# Side-Chain Replacements in a Nanobody Designed Against 5-Hydroxyisourate Hydrolase

Target, 5-hydroxyisourate hydrolase from *Actinocorallia*: MSITIKVVDTVQGRPARDIPARLDAYDGTTWGPVGEDVTDAAGRIAFDAPGDGPFRARLGVGQYFRSAFPEVQVIFDPAAGRSLHVHIAPHAYSAAVVAE

Starting nanobody, numbered sequentially rather than by antibody convention: QVQLQESGGGLVQPGGSLRLSCAASGFTFLILYMGWFRQAPGKEREFVAASSLFSGLTNYADSVKGRFTISTDNAKNTVYLQMNSLNSGDTAVYYCAATRSGKYGVVSPEEYAYWGQGTQVTVSS

Co-folded model of the target and the binder:
């Protein structure tokens, strides 16, 4: 299935490009890698992921900001949505799963 | 001004070990993966190993699994290749490579935009 991650820099109000991210899939026992990439100019990455999840997104926010969060990890169920929207600032973040 | 500099190549006996290093400098952007490729005379450049500077995820060619270990110093954009149990089939020029993206895999030389000049490894038979 297609999984999309979008990252927004809330300090500057724009897409956060060059955020490294890894997507993992749970196989019932352990987390295996699906892929790794960096966000594009629109702040997006897309993965072709096997199975029905759950998935874990690992975002290297510390590569973008000198952040209280060197890495942000979000575990999510793709039944709730296949787009993960993450808004980042140096001391705060939010994550939402979006159906589209 | 972007540079990859390999070191640690040389002559070694069969069964011996070498450790290669590659330091990246002059980058003003994120490097996601660094890795090693090798080219023996008359052969195409082949994948050896790669490691993510973000997650530490590693990939190895089947021919080197269990004998070679890739590692990184995340603070210095430096990758190391520990090569143990060397045999004559490991004789080649070893190239360091770097890329900003692993989206299409990290085993293909076409995925890597940045390359070192290479270091010779020779395993005497």
């Amino acid at each position: 299935m297609s999984i999309t991650i979008k990252v927004v820099d809330t300090v500057q109000g724009r897409p956060a490009r060059d955020i490294p991210a890894r997507l993992d899939a749970y196989d019932g026992t352990t987390w295996g890698p699906v892929g790794e990439d960096v966000t594009d100019a629109a702040g997006r990455i897309a993965f072709d992921a096997p199975g029905d999840g759950p998935f874990r997104a690992r975002l290297g926010v510390g590569q973008y900001f000198r952040s209280a969060f060197p890495e942000v990890q979000v575990i999510f169920d793709p039944a709730a949505g296949r787009s993960l929207h993450v808004h980042i600032a140096p001391h705060a973040y939010s994550a939402a799963v979006v159906a589209e | 001004q972007v540079q990859l500099q390999e070191s640690g190549g040389g002559l070694v006996q069969p069964g011996g070990s070498l450790r290669l290093s590659c330091a990246a400098s002059g980058f003003t952007f994120l490097i996601l993966y660094m890795g090693w490729f090798r080219q023996a005379p008359g052969k195409e450049r082949e994948f050896v190993a790669a490691s993510s500077l973000f997650s530490g995820l590693t990939n190895y060619a089947d021919s080197v699994k269990g004998r070679f270990t890739i590692s990184t110093d995340n603070a210095k954009n430096t990758v190391y290749l520990q090569m143990n149990s060397l045999n004559s089939g490991d004789t080649a020029v070893y190239y360091c490579a770097a890329t900003r993206s692993g989206k299409y895999g990290v085993v293909s030389p076409e995925e890597y935009a940045y390359w070192g000049q290479g270091t010779q490894v020779t395993v005497s038979s």

All structures and effects on binding described here are computational predictions, not measurements.

## 1. Leu57Thr

The first step replaces the binder's CDR2 residue Leu57, which rests against target Pro33, with threonine. Predicted affinity rises, and the variant becomes the baseline. Thr57 hydrogen-bonds to target Arg22, which binder Phe54 now also touches, while binder Lys103 loses its packing against target Asp37. A small hydroxyl side chain probably suits the neighboring arginine better than leucine does.

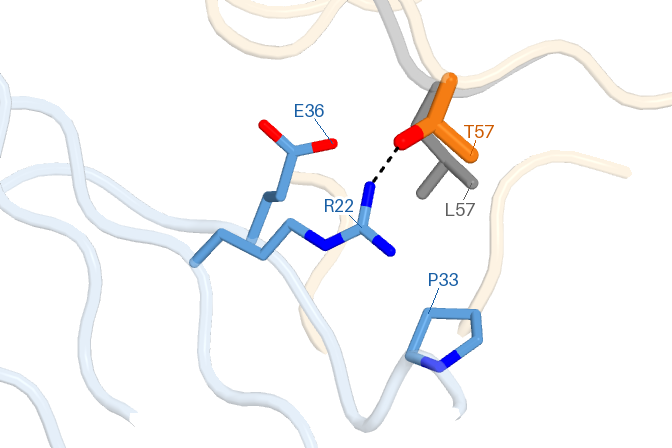
Leu57Thr near target Arg22, Pro33 and Glu36, with the old side chain gray, the new one orange and target residues blue. Here and below, any dashes link polar atoms that lie close in one sampled model; the discussion ignores those that don't recur across predictions.

## 2. Phe54Trp

Phe54 in CDR2 lies across target Pro20, Ala21, Arg22 and Arg58 through Gly60. With tryptophan here, predicted affinity is essentially unchanged, so the baseline stands. The larger ring reaches target Glu36 and Gln63 but leaves Leu59, suggesting that this patch accommodates either aromatic.

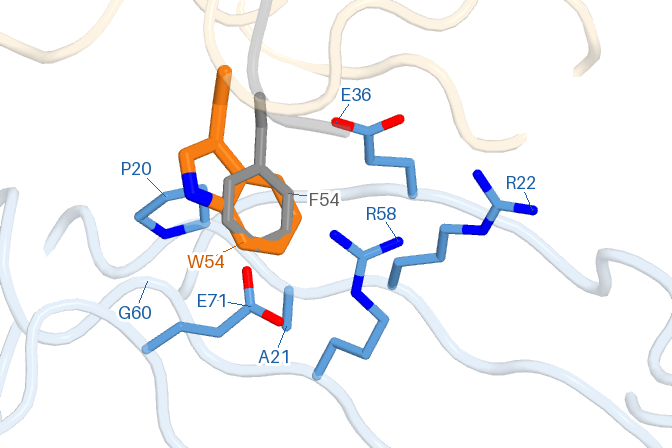
Phe54Trp beside target Pro20, Ala21, Arg22, Glu36 and Arg58.

## 3. Leu30Val, Ser55Leu and Gly102Pro

In the binder, Leu30 (CDR1) contacts target Pro20 and Val38, while Ser55 (CDR2) and Gly102 (CDR3) hydrogen-bond to target Glu36, the glycine backbone to backbone. Together the replacements are predicted to destabilize the complex greatly and are dropped. No reliable binding geometry emerges. Lost bonds to Glu36 could be responsible, though the three effects cannot be separated.

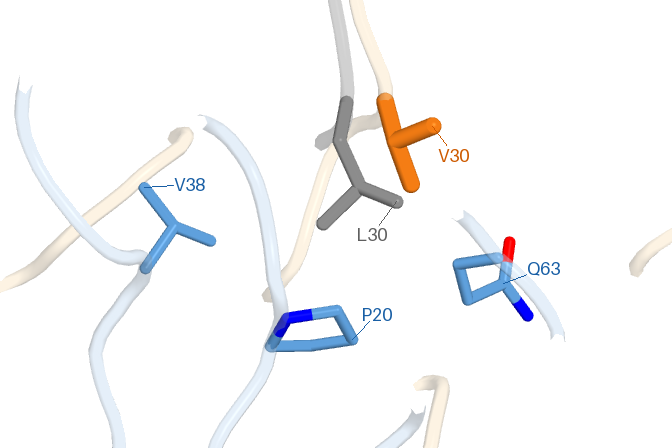
Leu30Val overlaid on the earlier pose, with target Pro20, Val38 and Gln63.

## 4. Gly102Pro

This step changes only Gly102, the backbone partner of target Glu36. Predicted affinity falls sharply, and the baseline is kept. The model cannot place the binder with confidence. Proline lacks an amide hydrogen and restricts the backbone, which may disrupt the pairing with Glu36 in this sequence context.

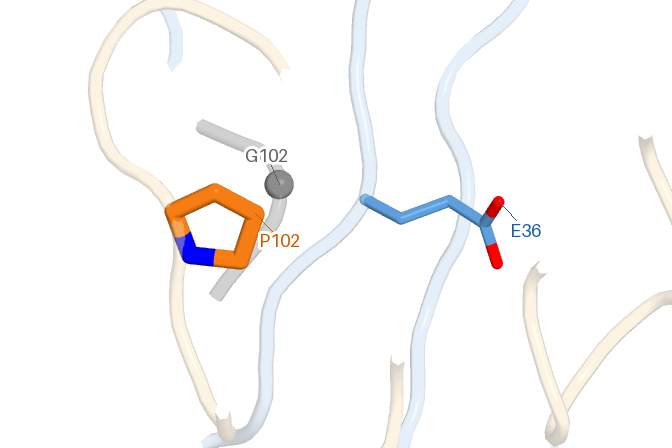
Gly102Pro overlaid on the earlier pose beside target Glu36.

## 5. Leu30Ile, Phe54Trp and Gly102Pro

Here Gly102Pro accompanies replacements of Leu30, next to target Pro20 and Val38, and Phe54, on the patch around target Ala21 and Arg58. The variant is predicted to bind more tightly, and all three are carried forward.

Ile30 adds a contact with target Asp18, and Trp54 again reaches Glu36 and Gln63. Pro102 only grazes target Glu36 and Asp37, and both it and binder Lys103 lack the former backbone bonds to Glu36. Broader packing may compensate, but the contacts do not fully explain the reversal. Replacements that are neutral or harmful alone can evidently belong to a favorable combination.

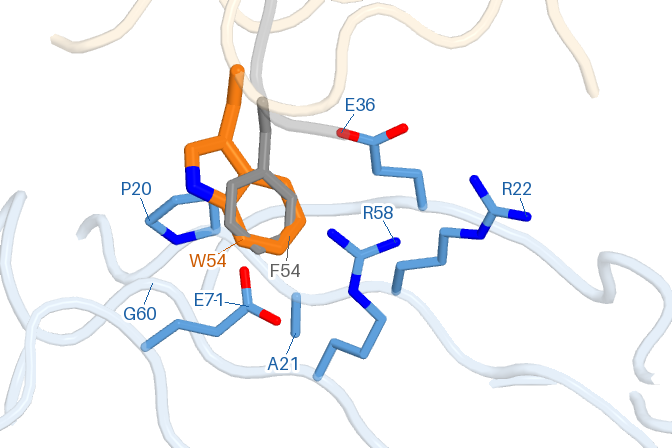
Phe54Trp with target Pro20, Arg22, Glu36, Arg58 and Glu71.

## 6. Leu32Ile, Tyr33Phe and Ser101Lys

The binder's Leu32 (CDR1) covers target Glu36, Asp37 and Val38, Tyr33 packs against and hydrogen-bonds to Glu36, and Ser101 (CDR3) bonds to Asp37. Replacing them produces a large decrease in predicted affinity, leaving the baseline in place. No dependable pose is found. The loss of two hydroxyls that serve the acidic strand is a plausible cause.

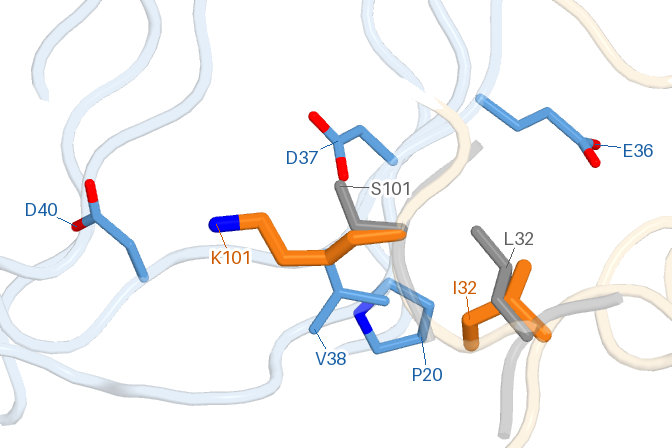
Leu32Ile and Ser101Lys near target Glu36, Asp37, Val38 and Asp40.

## 7. Ile30Val, Leu32Met and Tyr33Arg

These replacements alter CDR1, where Ile30 touches target Asp18, Pro20 and Val38, and Leu32 and Tyr33 meet the Glu36 strand. The variant is predicted to bind much more weakly and is set aside. Its placement is uncertain. Arginine could in principle pair with Glu36, but charge apparently cannot make up for reshaping three packed side chains.

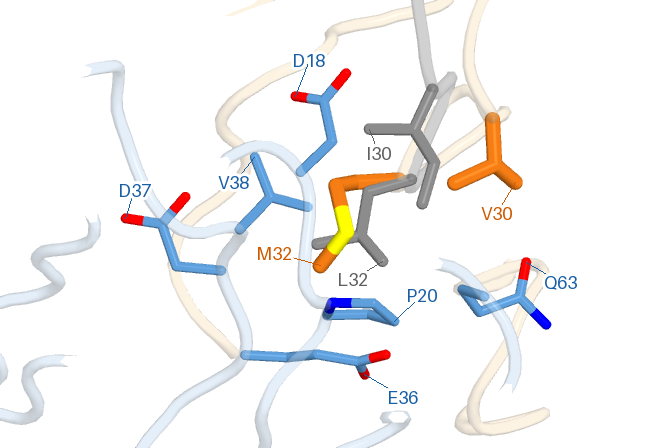
Ile30Val and Leu32Met overlaid on the earlier pose, with target Pro20, Glu36, Asp37 and Val38.

## 8. Tyr33Gly, Trp54Pro and Arg100Leu

Binder Tyr33 bonds to target Glu36, and Trp54 covers the patch around Pro20. Arg100 (CDR3), although near the target's like-charged Arg17, forms a salt bridge with Asp18, touches Val38 and bonds to the Thr39 backbone. Predicted affinity falls steeply, and nothing is retained. No convincing complex forms, probably because two aromatic surfaces and a salt bridge disappear together.

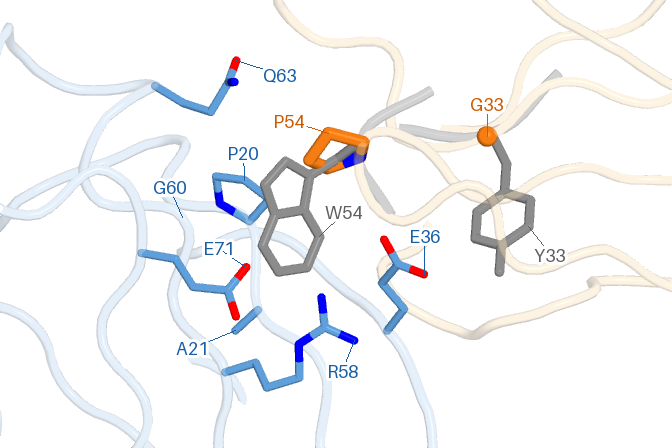
Trp54Pro and Tyr33Gly overlaid on the earlier pose, with target Pro20, Glu36 and Arg58.

## 9. Ile30Arg, Ser52Val and Ser101Asp

The binder's Ile30 sits against target Asp18, Pro20 and Val38, while Ser52 (CDR2) and Ser101 hydrogen-bond to Glu36 and Asp37, respectively. The replacements are predicted to destabilize the complex severely, so the baseline holds. The pose is unresolved. Valine cannot reproduce the serine's bond, and aspartate may be repelled by Asp37.

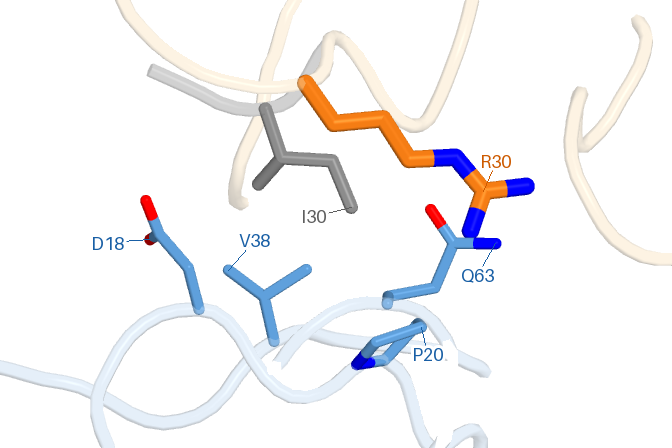
Ile30Arg overlaid on the earlier pose, with target Asp18, Pro20 and Val38.

## 10. Leu32Glu, Tyr33Val and Pro102Tyr

All three original residues face target Glu36: Leu32 by packing, Tyr33 also by a hydrogen bond, and Pro102 only marginally. Predicted affinity decreases greatly, and the variant is discarded. The model finds no trustworthy arrangement. Placing a carboxylate beside target Glu36 and Asp37 while removing the tyrosine's bond is likely unfavorable.

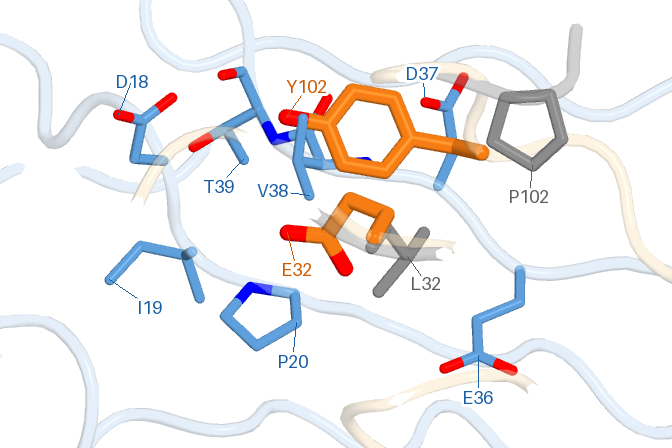
Leu32Glu and Pro102Tyr overlaid on the earlier pose, with target Glu36, Asp37 and Val38.

## 11. Phe29Leu, Ser52Asp and Thr57Asn

Binder Phe29 (CDR1) brushes target Asp18, Ser52 bonds to Glu36, and Thr57 bonds to Arg22. With these replaced, the nanobody is predicted to bind far more weakly, and the baseline remains. No pose is well supported. One likely liability is Asp52, which offers Glu36 a like charge in place of a donor.

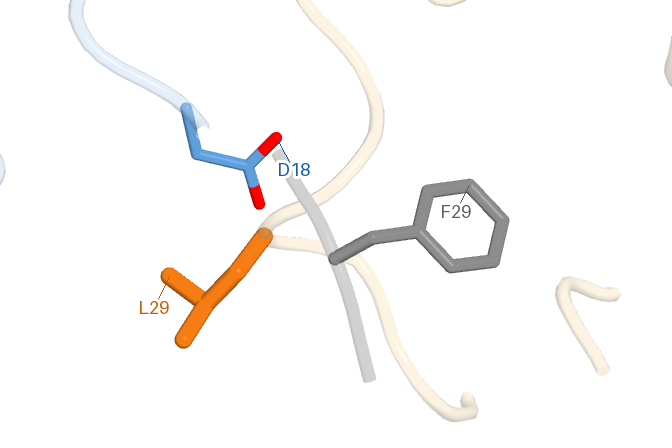
Phe29Leu overlaid on the earlier pose beside target Asp18.

## 12. Leu53Met, Tyr104Gln and Glu111Gln

Neither Leu53 in CDR2 nor Tyr104 and Glu111 in CDR3 make persistent contact with the target. Predicted affinity increases, and this variant becomes the baseline.

Gln104 hydrogen-bonds to the backbone of target Val34 and Asp48 and lies against Phe47, whereas Met53 and Gln111 stay out of contact. Binder Trp54 trades target Arg22 for Leu59 and Glu71, and Pro102 settles against Asp37. A flexible amide that can donate and accept bonds suits exposed backbone, making Gln104 a plausible contributor. However, no variant isolates it, and removing a negative charge at position 111 might also help against this acidic surface.

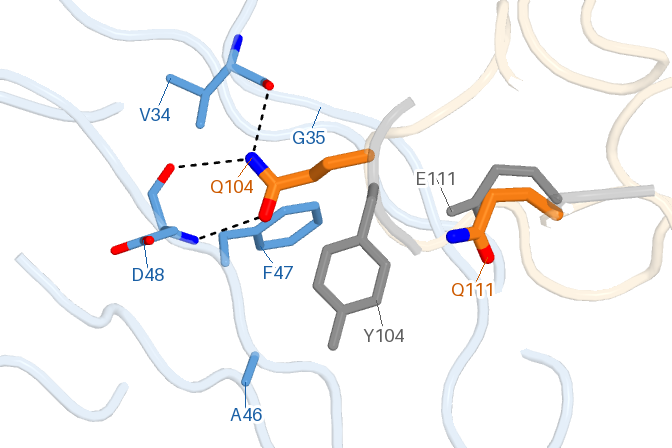
Tyr104Gln and Glu111Gln, shown with target Val34, Phe47 and Asp48.

## 13. Ser55Arg, Thr57Ile and Ser101Tyr

The binder's Ser55, Thr57 and Ser101 hydrogen-bond to target Glu36, Arg22 and Asp37, respectively. Their replacement is predicted to destabilize the complex strongly and is not adopted. The binder has no reliable placement. Isoleucine cannot bond to Arg22, and arginine and tyrosine may be too bulky for the serine sites.

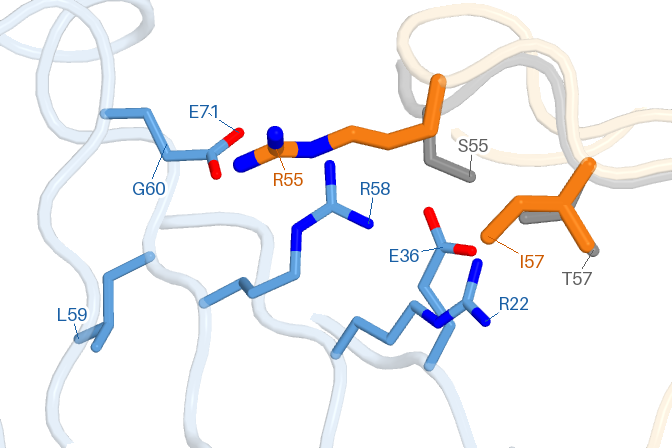
Ser55Arg and Thr57Ile overlaid on the earlier pose, with target Arg22, Glu36 and Arg58.

## 14. Ile30Val, Tyr33Ser and Ser52Lys

This step alters Ile30, beside target Asp18, Pro20 and Val38, along with Tyr33 and Ser52, both bonded to target Glu36. Predicted affinity falls markedly, so the baseline is unchanged. The geometry is again uncertain. Serine is probably too short to stand in for tyrosine, and lysine too long to stand in for serine.

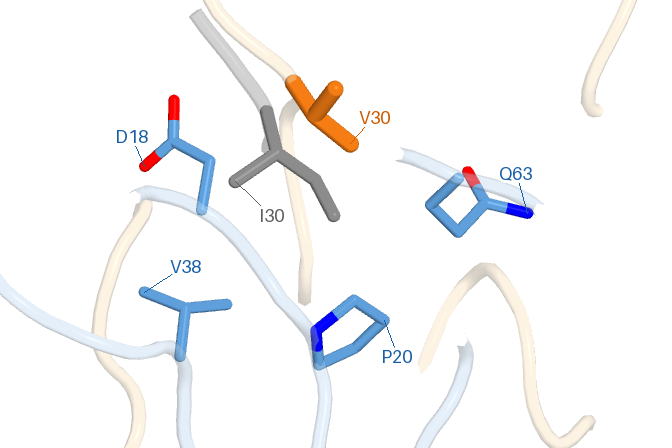
Ile30Val overlaid on the earlier pose, with target Asp18, Pro20 and Val38.

## 15. Phe29Gly, Leu32Val and Tyr33Phe

In CDR1, Phe29 skims target Asp18, Leu32 spans Glu36 through Val38, and Tyr33 bonds to Glu36. The variant is predicted to bind much more weakly and is not kept.

Gly29 makes no lasting contact, Val32 reaches only Glu36, and Phe33 packs there without a hydrogen bond. Binder Ile30 loses target Asp18, and Arg100 loses Val38 and Thr39. Binder residues 102 to 104 gain contacts with target Glu36 and Val34, but these apparently cannot offset the looser fit around Val38.

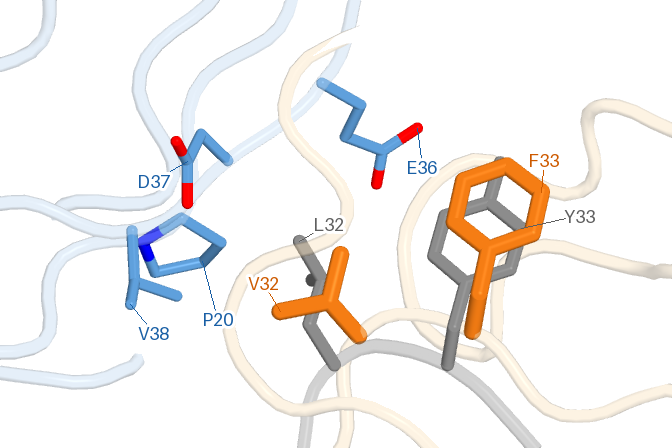
Leu32Val and Tyr33Phe with target Pro20, Glu36, Asp37 and Val38.

## 16. Ile30Tyr

Tyrosine replaces binder Ile30, which contacts target Asp18, Pro20 and Val38. Predicted affinity decreases, and isoleucine stays. Tyr30 touches the same three residues, but binder Pro102 no longer packs against target Asp37. The ring may shift the binder, though the contacts offer only a partial explanation.

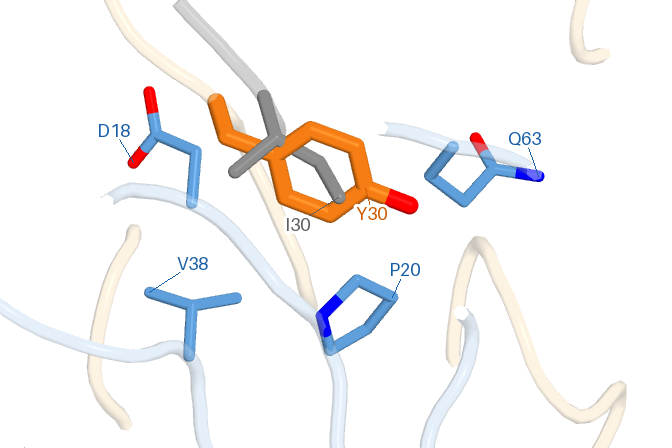
Ile30Tyr beside target Asp18, Pro20, Val38 and Gln63.

## What the predictions favor

The best design comes from step 12 and is predicted to bind far more tightly than the starting nanobody, with a confidently modelled interface. It carries Leu30Ile, Leu53Met, Phe54Trp, Leu57Thr, Gly102Pro, Tyr104Gln and Glu111Gln.

Final sequence: QVQLQESGGGLVQPGGSLRLSCAASGFTFIILYMGWFRQAPGKEREFVAASSMWSGTTNYADSVKGRFTISTDNAKNTVYLQMNSLNSGDTAVYYCAATRSPKQGVVSPEQYAYWGQGTQVTVSS

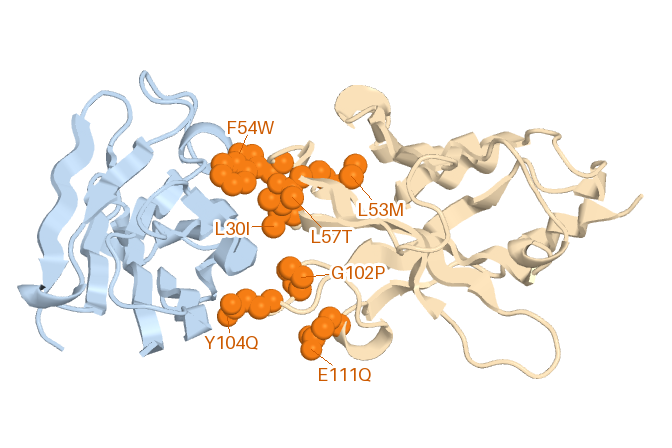
The final complex, with the target pale blue, the binder pale orange and side chains that differ from the start as orange spheres.

The predictions favor a binder that surrounds the target's acidic strand with hydroxyls: Tyr33, Ser52 and Ser55 for Glu36, and Ser101 for Asp37. They also favor aliphatic packing from Ile30 and Leu32 around target Pro20 and Val38, and an aromatic at position 54 over the patch spanning Pro20 and Arg58. Around this core, binder Thr57 supplies a small polar partner for target Arg22, Arg100 a positive charge for Asp18, and Gln104 an amide for the backbone of Val34 and Asp48.

The changes to avoid appear to be carboxylates facing Glu36 or Asp37, bulky or nonpolar substitutes for the serines, loss of the Tyr33 hydroxyl, and tyrosine at position 30. Proline at 102 is disfavored alone but accepted alongside Ile30 and Trp54. Because most replacements come in groups, these preferences are better supported as a pattern than position by position.